Student: The target is a ribosomal protein eL8/eL30/eS12/Gadd45 domain-containing protein from Clupeiformes.

Target sequence: SRHAGRAADYSDNQKFSIDLRTSAMLNAGRTLKEALVNAHADGRVTVGVYECAKIMNDDPDSVAFCVLATDDAFQCDVALQIHFTLIQAFCFDNDISIVRVSDTQRLAEIVGDKSGDLEDAHCVLITNPAEGSWEDPALEKLHLFCEESCRLNDWVPEITLPER

Starting minibinder: EEEPDEEENEEEIEELLRRLRRFLRRFGVREAESFAELVRRYLRHPEGFSEEERRHIRDFVRAFKAMLRRGMSPSEYFREYFRRERERQ

In silico complex, binder last:
């Protein structure tokens, strides 16, 4: 088998760390959904470009993760393109993990927008929990995913959300 | 009237767009070329844009030029742009 002949090539900690990164890369869509669901249940999700910008300006250290939805509306909307450029630059400057998704409707379904306006689901933030209780493994995996993507020169990687 | 920020010769426009494309690609904006072309169209023919679109692009271009001249950080750039947006609401 693959590992039977090569287990001595790695320490157990290094092998475990490599396995975790591989899992994060292969399951990014499911992991993102899980992190969003968990954060939403905790009341730590903010939806909307202007709503997210307000939090970024007021308390950037509270921002754990950012999701941008680049759908067909984004492609045709000058204001969205400008807003996304500014948000990406902000996240770069503040070391905030950021990804993009192409399915805005699916994103809105996940963060609980049951009957509200879907146009505001182009930007979603996850904020940090109250101290001592934020250990969401899915969010940790997303940070590892973004770290690996950055190492591969794709620092705002695209994730495909699962259909349901 | 006073449009000194938008009166640039062809060489200055192309240099600005080259720097803009490099900036956009560095931050992972996959549509860097099409966005740069949008800005070029604005600089040459602003009449082809709605009033709201012109305002957004103008504010972006002014902030980008300031970043280039003064070493303004992306965070300062973000704050200036969205502060102006709030004041107009």
């Amino acid at each position: 088998s693959r590992h039977a002949g090569r287990a001595a090539d790695y320490s157990d900690n290094q092998k475990f760390s490599i396995d975790l990164r591989t899992s994060a890369m292969l399951n990014a869509g499911r992991t993102l959904k899980e992190a969003l669901v968990n954060a939403h249940a905790d009341g730590r999700v903010t939806v909307g470009v202007y709503e997210c910008a307000k939090i970024m300006n007021d308390d950037p250290d509270s921002v754990a993760f950012c999701v941008l939805a680049t759908d067909d509306a984004f492609q045709c909307d000058v204001a969205l393109q400008i807003h996304f450029t500014l948000i990406q630059a902000f996240c770069f400057d503040n070391d905030i993990s950021i990804v993009r998704v192409s399915d805005t409707q699916r994103l809105a379904e996940i963060v609980g927008d049951k009957s509200g306006d879907l146009e505001d689901a182009h930007c979603v933030l996850i904020t940090n929990p109250a101290e001592g209780s934020w250990e969401d493994p899915a969010l940790e995996k997303l940070h590892l995913f973004c770290e690996e993507s950055c190492r591969l020169n794709d620092w705002v990687p695209e994730i495909t959300l699962p259909e349901r | 009237e006073e449009e000194p920020d938008e009166e640039e010769n062809e060489e200055e426009i192309e240099e600005l767009l080259r720097r803009l494309r490099r900036f956009l690609r560095r931050f992972g904006v996959r549509e860097a070329e099409s966005f740069a072309e949008l800005v070029r169209r604005y600089l040459r023919h602003p009449e082809g844009f709605s009033e709201e679109e012109r305002r957004h692009i103008r504010d972006f271009v002014r902030a980008f030029k300031a970043m280039l001249r003064r070493g303004m950080s992306p965070s300062e750039y973000f704050r200036e742009y969205f502060r102006r947006e709030r004041e107009r609401q």

Tutor: All structures and binding effects here are predictions, so experiments might show something different.

Student: Briefly, what does Phe27Thr in the binder do to binding?

Tutor: It improves predicted binding and becomes the template. In the first helix, threonine lies against target Ala89 and Phe92, as phenylalanine does. The following binder loop gains contacts with target Gln88, through Val29 and a backbone hydrogen bond from Arg30. The smaller side chain may let that loop settle closer.

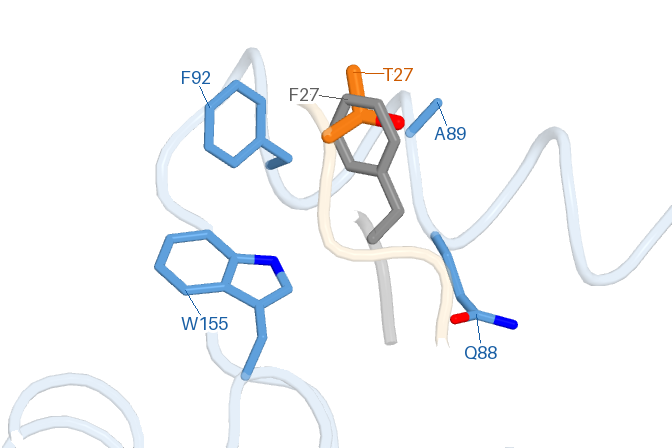
Phe27Thr with target Gln88, Ala89, Phe92 and Trp155, showing the old side chain in gray, the new in orange and the target in blue. Dashes in these pictures mark polar contacts in a single prediction; the text follows the consensus of the predictions, so the two can differ.

Student: How would binding shift if the binder took on Pro74Phe + Ser75Thr?

Tutor: It would probably not shift, so the template stays. In the fourth helix, position 74 keeps target Ala89 and trades Asp93 for Leu86 and Phe90. Threonine loses serine's hydrogen bonds to target Asp93 and Asn94. Added nonpolar contact may balance lost polar contact.

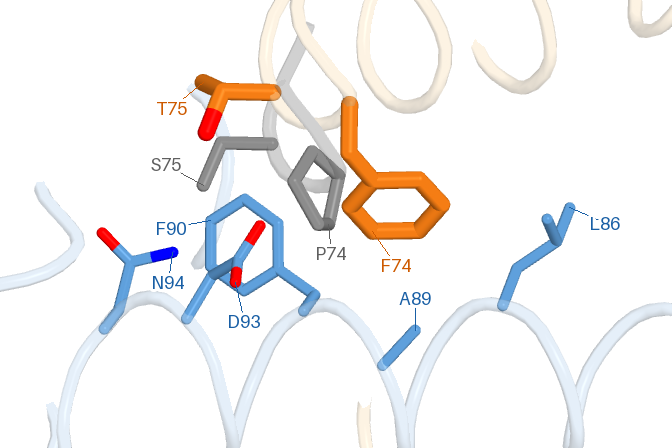
Pro74Phe + Ser75Thr with target Leu86, Ala89, Phe90, Asp93 and Asn94.

Student: Tell me what Ser75Tyr + Arg86Lys does to affinity.

Tutor: It leaves predicted affinity about unchanged, and neither change is kept. Tyrosine gives up serine's hydrogen bonds but reaches target Pro60 and bonds to the backbone of Asn57. Binder position 86 stays peripheral, grazing target Tyr50 instead of Lys54.

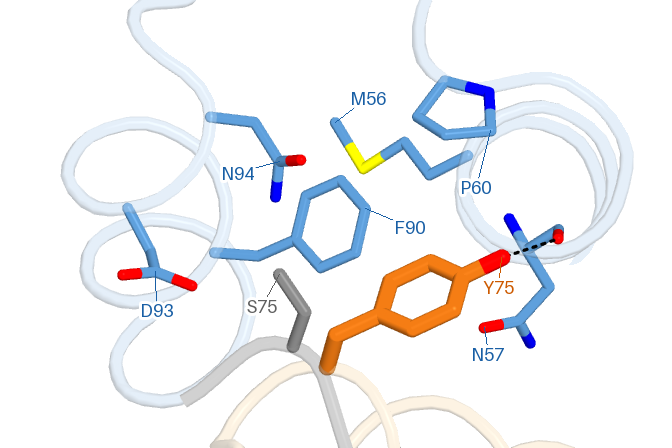
Ser75Tyr with target Asn57, Pro60, Phe90, Asp93 and Asn94.

Student: Is the interaction likely to be reinforced by Gly28Arg?

Tutor: Yes, the predicted gain is large, and this becomes the template. The loop glycine only brushes the target, whereas arginine rests against target Phe92 and Trp155. Its long chain and flat, charged tip suit aromatic rings, which plausibly explains the gain, even though binder Glu31 loses its salt bridge to target Arg100.

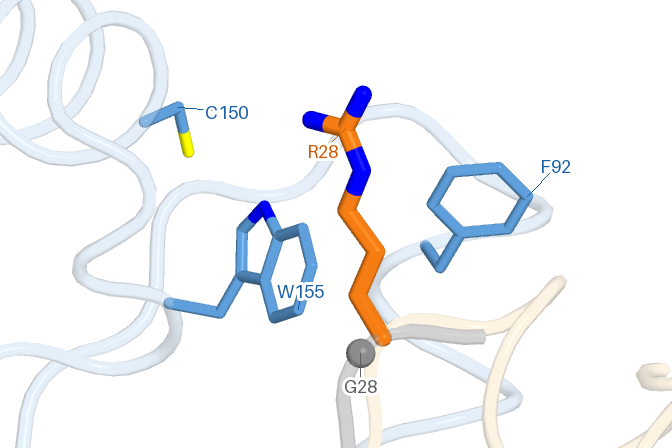
Gly28Arg with target Phe92, Cys150 and Trp155.

Student: If Pro74Trp went into the binder, would the complex be more or less stable?

Tutor: Less stable, as modelled, so proline stays. Tryptophan keeps target Ala89 and reaches Leu86 but leaves Asp93, which also loses its hydrogen bonds to binder Ser75. Other variants shed those bonds without penalty, so the bulky ring may simply fit poorly here.

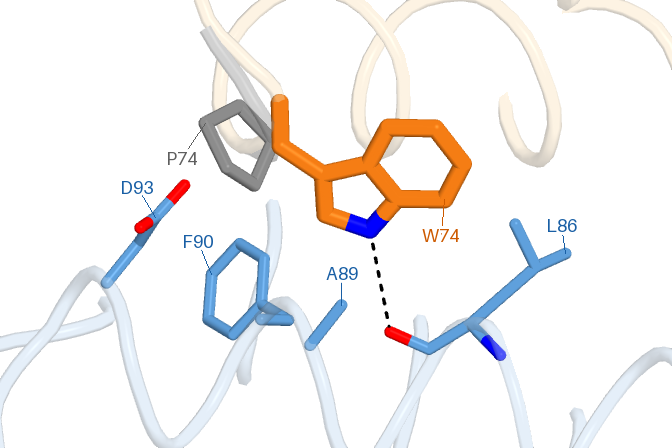
Pro74Trp with target Leu86, Ala89, Phe90 and Asp93.

Student: Say we engineered in Phe35Trp + Arg79Leu. Gain, loss, or no real change?

Tutor: A large predicted loss, and the template stands. In the second helix, binder Phe35 covers target Gln81, Ile82 and Thr85. Tryptophan misses Thr85, and binder Leu38 comes off target Val78. Position 79 touches target Asn57 either way. The larger ring may disturb the helix's fit, but the two effects cannot be separated.

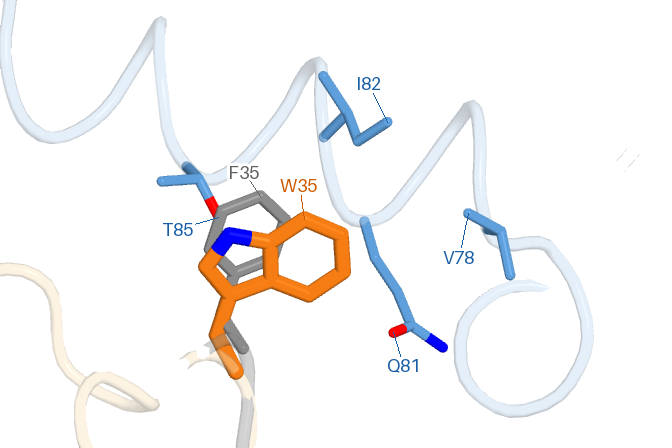
Phe35Trp with target Val78, Gln81, Ile82 and Thr85.

Student: Briefly: Glu85Ile and binding?

Tutor: No real predicted effect, so glutamate stays. Late in the fourth helix, it hydrogen-bonds to target Tyr50, while isoleucine only skims Tyr50 and His83. That bond seems to add little, perhaps because water competes for it.

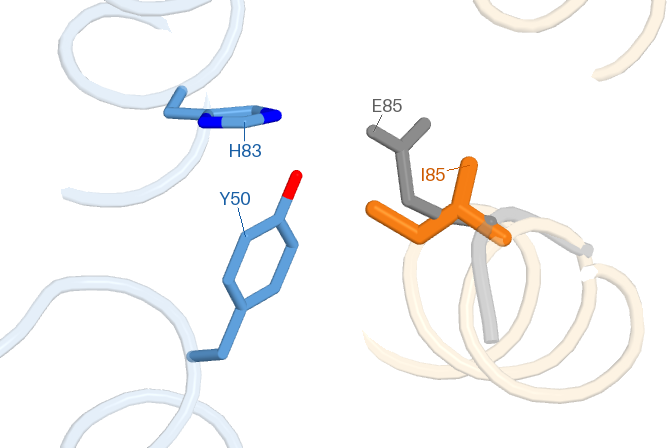
Glu85Ile with target Tyr50 and His83.

Student: How would binding shift with Phe35Asn + Phe78Trp?

Tutor: It is predicted to weaken, so neither is kept. Asparagine hydrogen-bonds to target Thr85 but abandons Gln81 and Ile82. In the fourth helix, tryptophan meets the same target residues as binder Phe78, namely Ala53, Met56, Asn57, Leu86, Ile87 and Phe90, and adds a hydrogen bond to Asn57. Lost packing at 35 or crowding at 78 could be responsible.

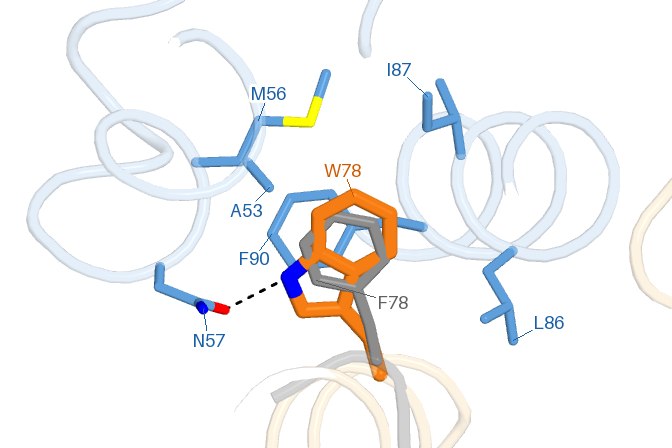
Phe78Trp with target Ala53, Met56, Asn57, Leu86, Ile87 and Phe90.

Student: Tell me what Ile57Met + Tyr77Leu does to affinity.

Tutor: It raises predicted affinity, and both changes enter the template. In the third helix, methionine keeps isoleucine's contact with target Val78 and extends to Ile82. In the fourth, leucine meets target Leu86 as tyrosine does. Binder Leu38 also gains target Gln81, and binder Phe49 gains target Val78. Flexible nonpolar chains may fit this greasy surface better, though neither change can be credited alone.

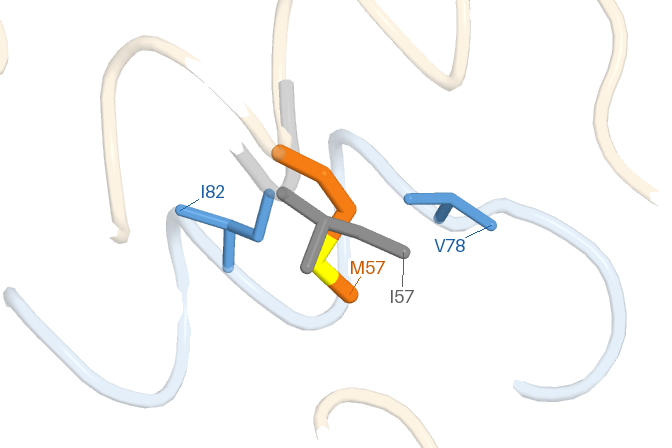
Ile57Met with target Val78 and Ile82.

Student: Is the interaction likely to be reinforced by Glu85Asp?

Tutor: No, it is expected to stay as it is, and so does the template. The shorter aspartate keeps the hydrogen bond to target Tyr50 but loses the one glutamate now makes to His83. Again, this position looks tolerant.

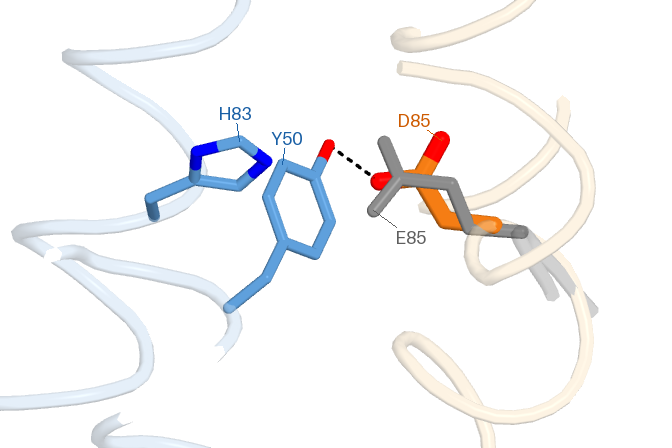
Glu85Asp with target Tyr50 and His83.

Student: With Asp59Glu, would the complex be more or less stable?

Tutor: About equally stable in the prediction, so aspartate stays. Neither acid makes lasting contact with the target from this third-helix position.

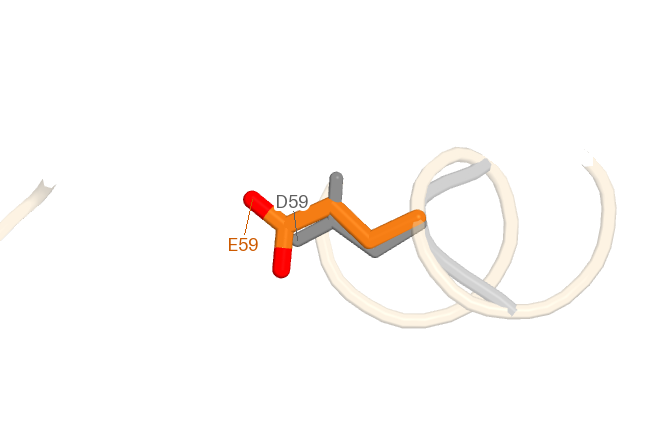
Asp59Glu, with no target residue near enough to be drawn.

Student: Say we put in Arg30Met. Gain, loss, or no real change?

Tutor: No real change is predicted, and arginine stays. In the loop, it forms a salt bridge with target Asp154 but sits beside the like-charged target Arg100. Methionine removes both attraction and repulsion, which may cancel. It also touches target Thr70 and keeps the backbone hydrogen bond to Gln88.

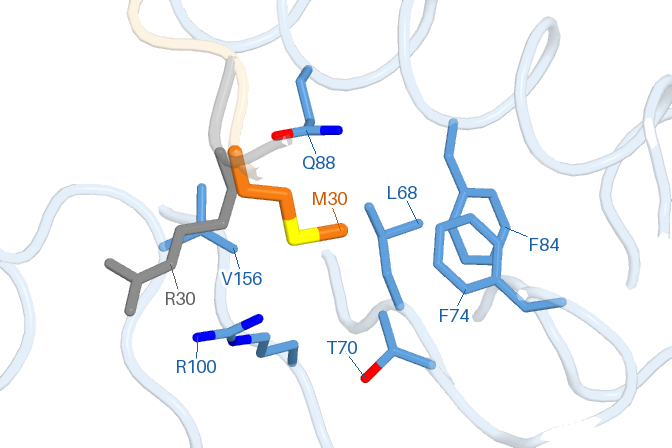
Arg30Met with target Thr70, Gln88, Arg100 and Val156.

Student: Briefly: Ser73Asn and binding?

Tutor: Essentially no computed effect, so it is not carried forward. From the loop before the fourth helix, either small polar side chain only grazes target Asp93.

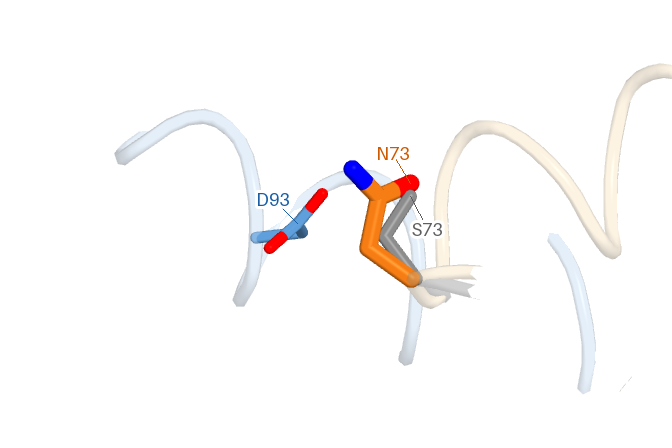
Ser73Asn with target Asp93.

Student: How would binding shift if the binder took on Phe35Ile + Pro74Arg?

Tutor: It would be expected to weaken, so the template holds. Isoleucine keeps target Gln81 but loses Ile82 and Thr85. Arginine forms a salt bridge with target Asp93 but leaves Ala89, and binder Thr27 slips off target Phe92. The charge pair apparently cannot repay the lost packing, though either change could carry the cost.

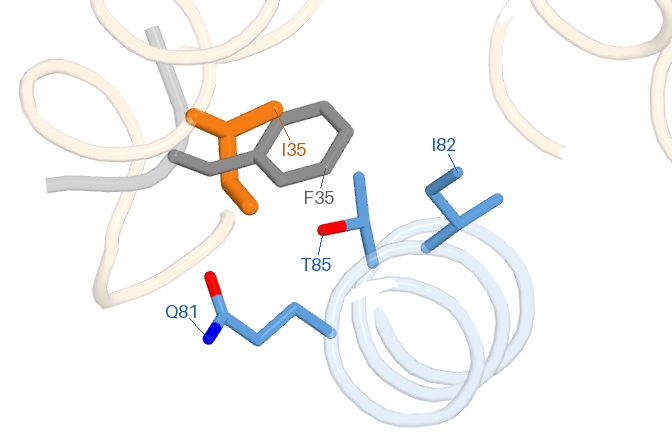
Phe35Ile with target Gln81, Ile82 and Thr85.

Student: Tell me what Thr27Phe + Ser75Arg does to affinity.

Tutor: It leaves modelled affinity about the same, and neither is kept. Phenylalanine adds target Asp93 to the Ala89 and Phe92 contacts. Arginine loses serine's hydrogen bonds and lies along target Pro60 and Phe90. The contacts do not explain why restoring phenylalanine shows no cost here; threonine's advantage may depend on the rest of the binder.

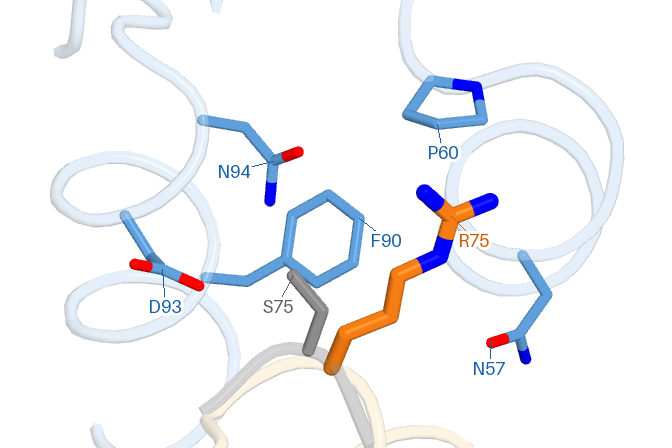
Ser75Arg with target Asn57, Pro60, Phe90, Asp93 and Asn94.

Student: Is the interaction likely to be reinforced by Thr27Ala + Glu31Asp?

Tutor: No, it is predicted to be severely undermined, and both are dropped. In the template, binder Thr27 meets target Ala89 and Phe92, while binder Glu31, in the loop, has no consistent partner. The variant cannot be placed reliably on the target, so contacts cannot explain the loss or assign it to either change.

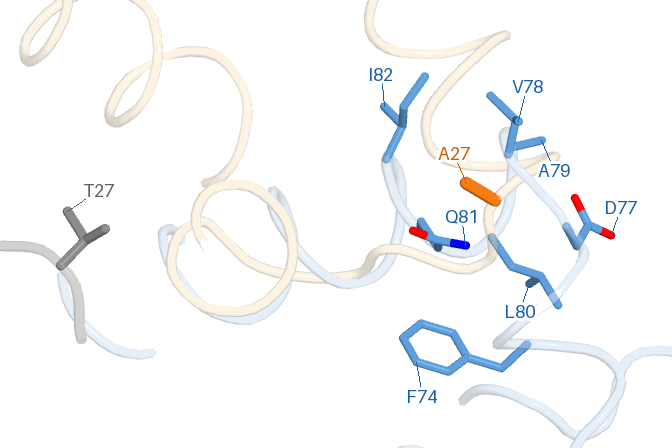
Thr27Ala, with the variant laid onto the template's pose, and target Phe74, Asp77, Val78, Ala79, Leu80, Gln81 and Ile82.

Student: If Ser75Tyr went in alone, would the complex be more or less stable?

Tutor: About equally stable, as computed, so serine stays. Tyrosine keeps target Phe90 and exchanges the hydrogen bonds to Asp93 and Asn94 for one to the backbone of Asn57. That looks like an even trade.

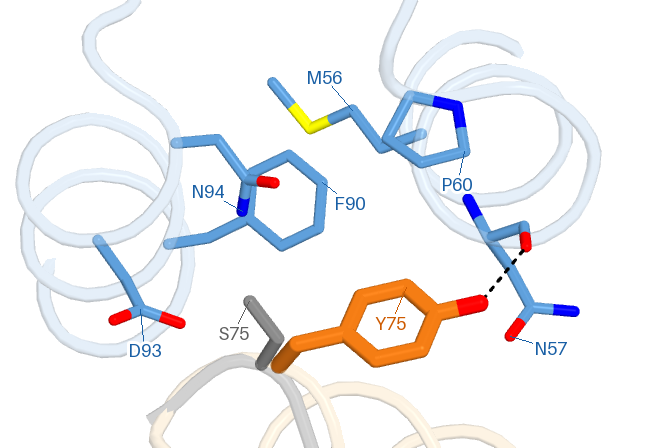
Ser75Tyr with target Met56, Asn57, Pro60, Phe90, Asp93 and Asn94.

Student: Which design comes out best overall?

Tutor: The one carrying Phe27Thr + Gly28Arg + Ile57Met + Tyr77Leu. It is predicted to bind far better than the start, with a confidently modelled interface.

Its sequence: EEEPDEEENEEEIEELLRRLRRFLRRTRVREAESFAELVRRYLRHPEGFSEEERRHMRDFVRAFKAMLRRGMSPSELFREYFRRERERQ

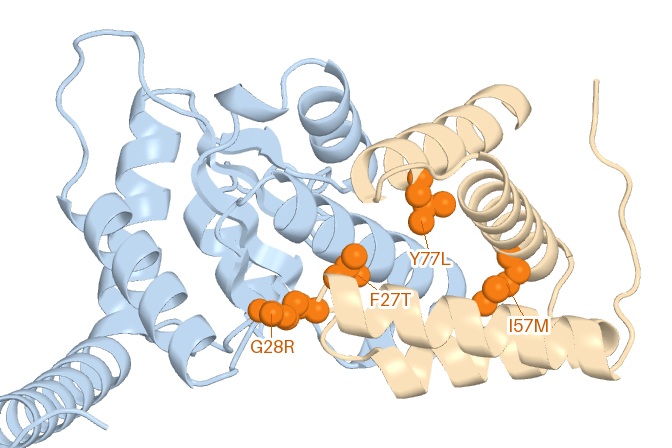
The whole final complex, with the target in pale blue, the binder in pale orange and side chains that differ from the start as orange spheres.

Student: What does this target want from a binder?

Tutor: The predictions favor well-fitted nonpolar packing along the target helix that runs through Val78, Ile82, Leu86 and Phe90. Binder Phe35, Leu38, Met57, Phe60, Leu77, Phe78 and Tyr81 line it, while binder Phe78 and Phe82 also cover the helix around target Ala53. Methionine at 57 and leucine at 77 are favored as a pair.

They also favor arginine at binder position 28, against target Phe92 and Trp155, and threonine at 27, although that preference depends on context. Binder positions 30, 59, 73, 75 and 85 tolerate the replacements tried, with no predicted gain.

They argue against tryptophan at binder position 74 and against Thr27Ala + Glu31Asp. Keeping binder Phe35 looks prudent, since every variant replacing it fares worse, though always alongside another change. Finally, they give no support for sacrificing that packing to gain a hydrogen bond or salt bridge.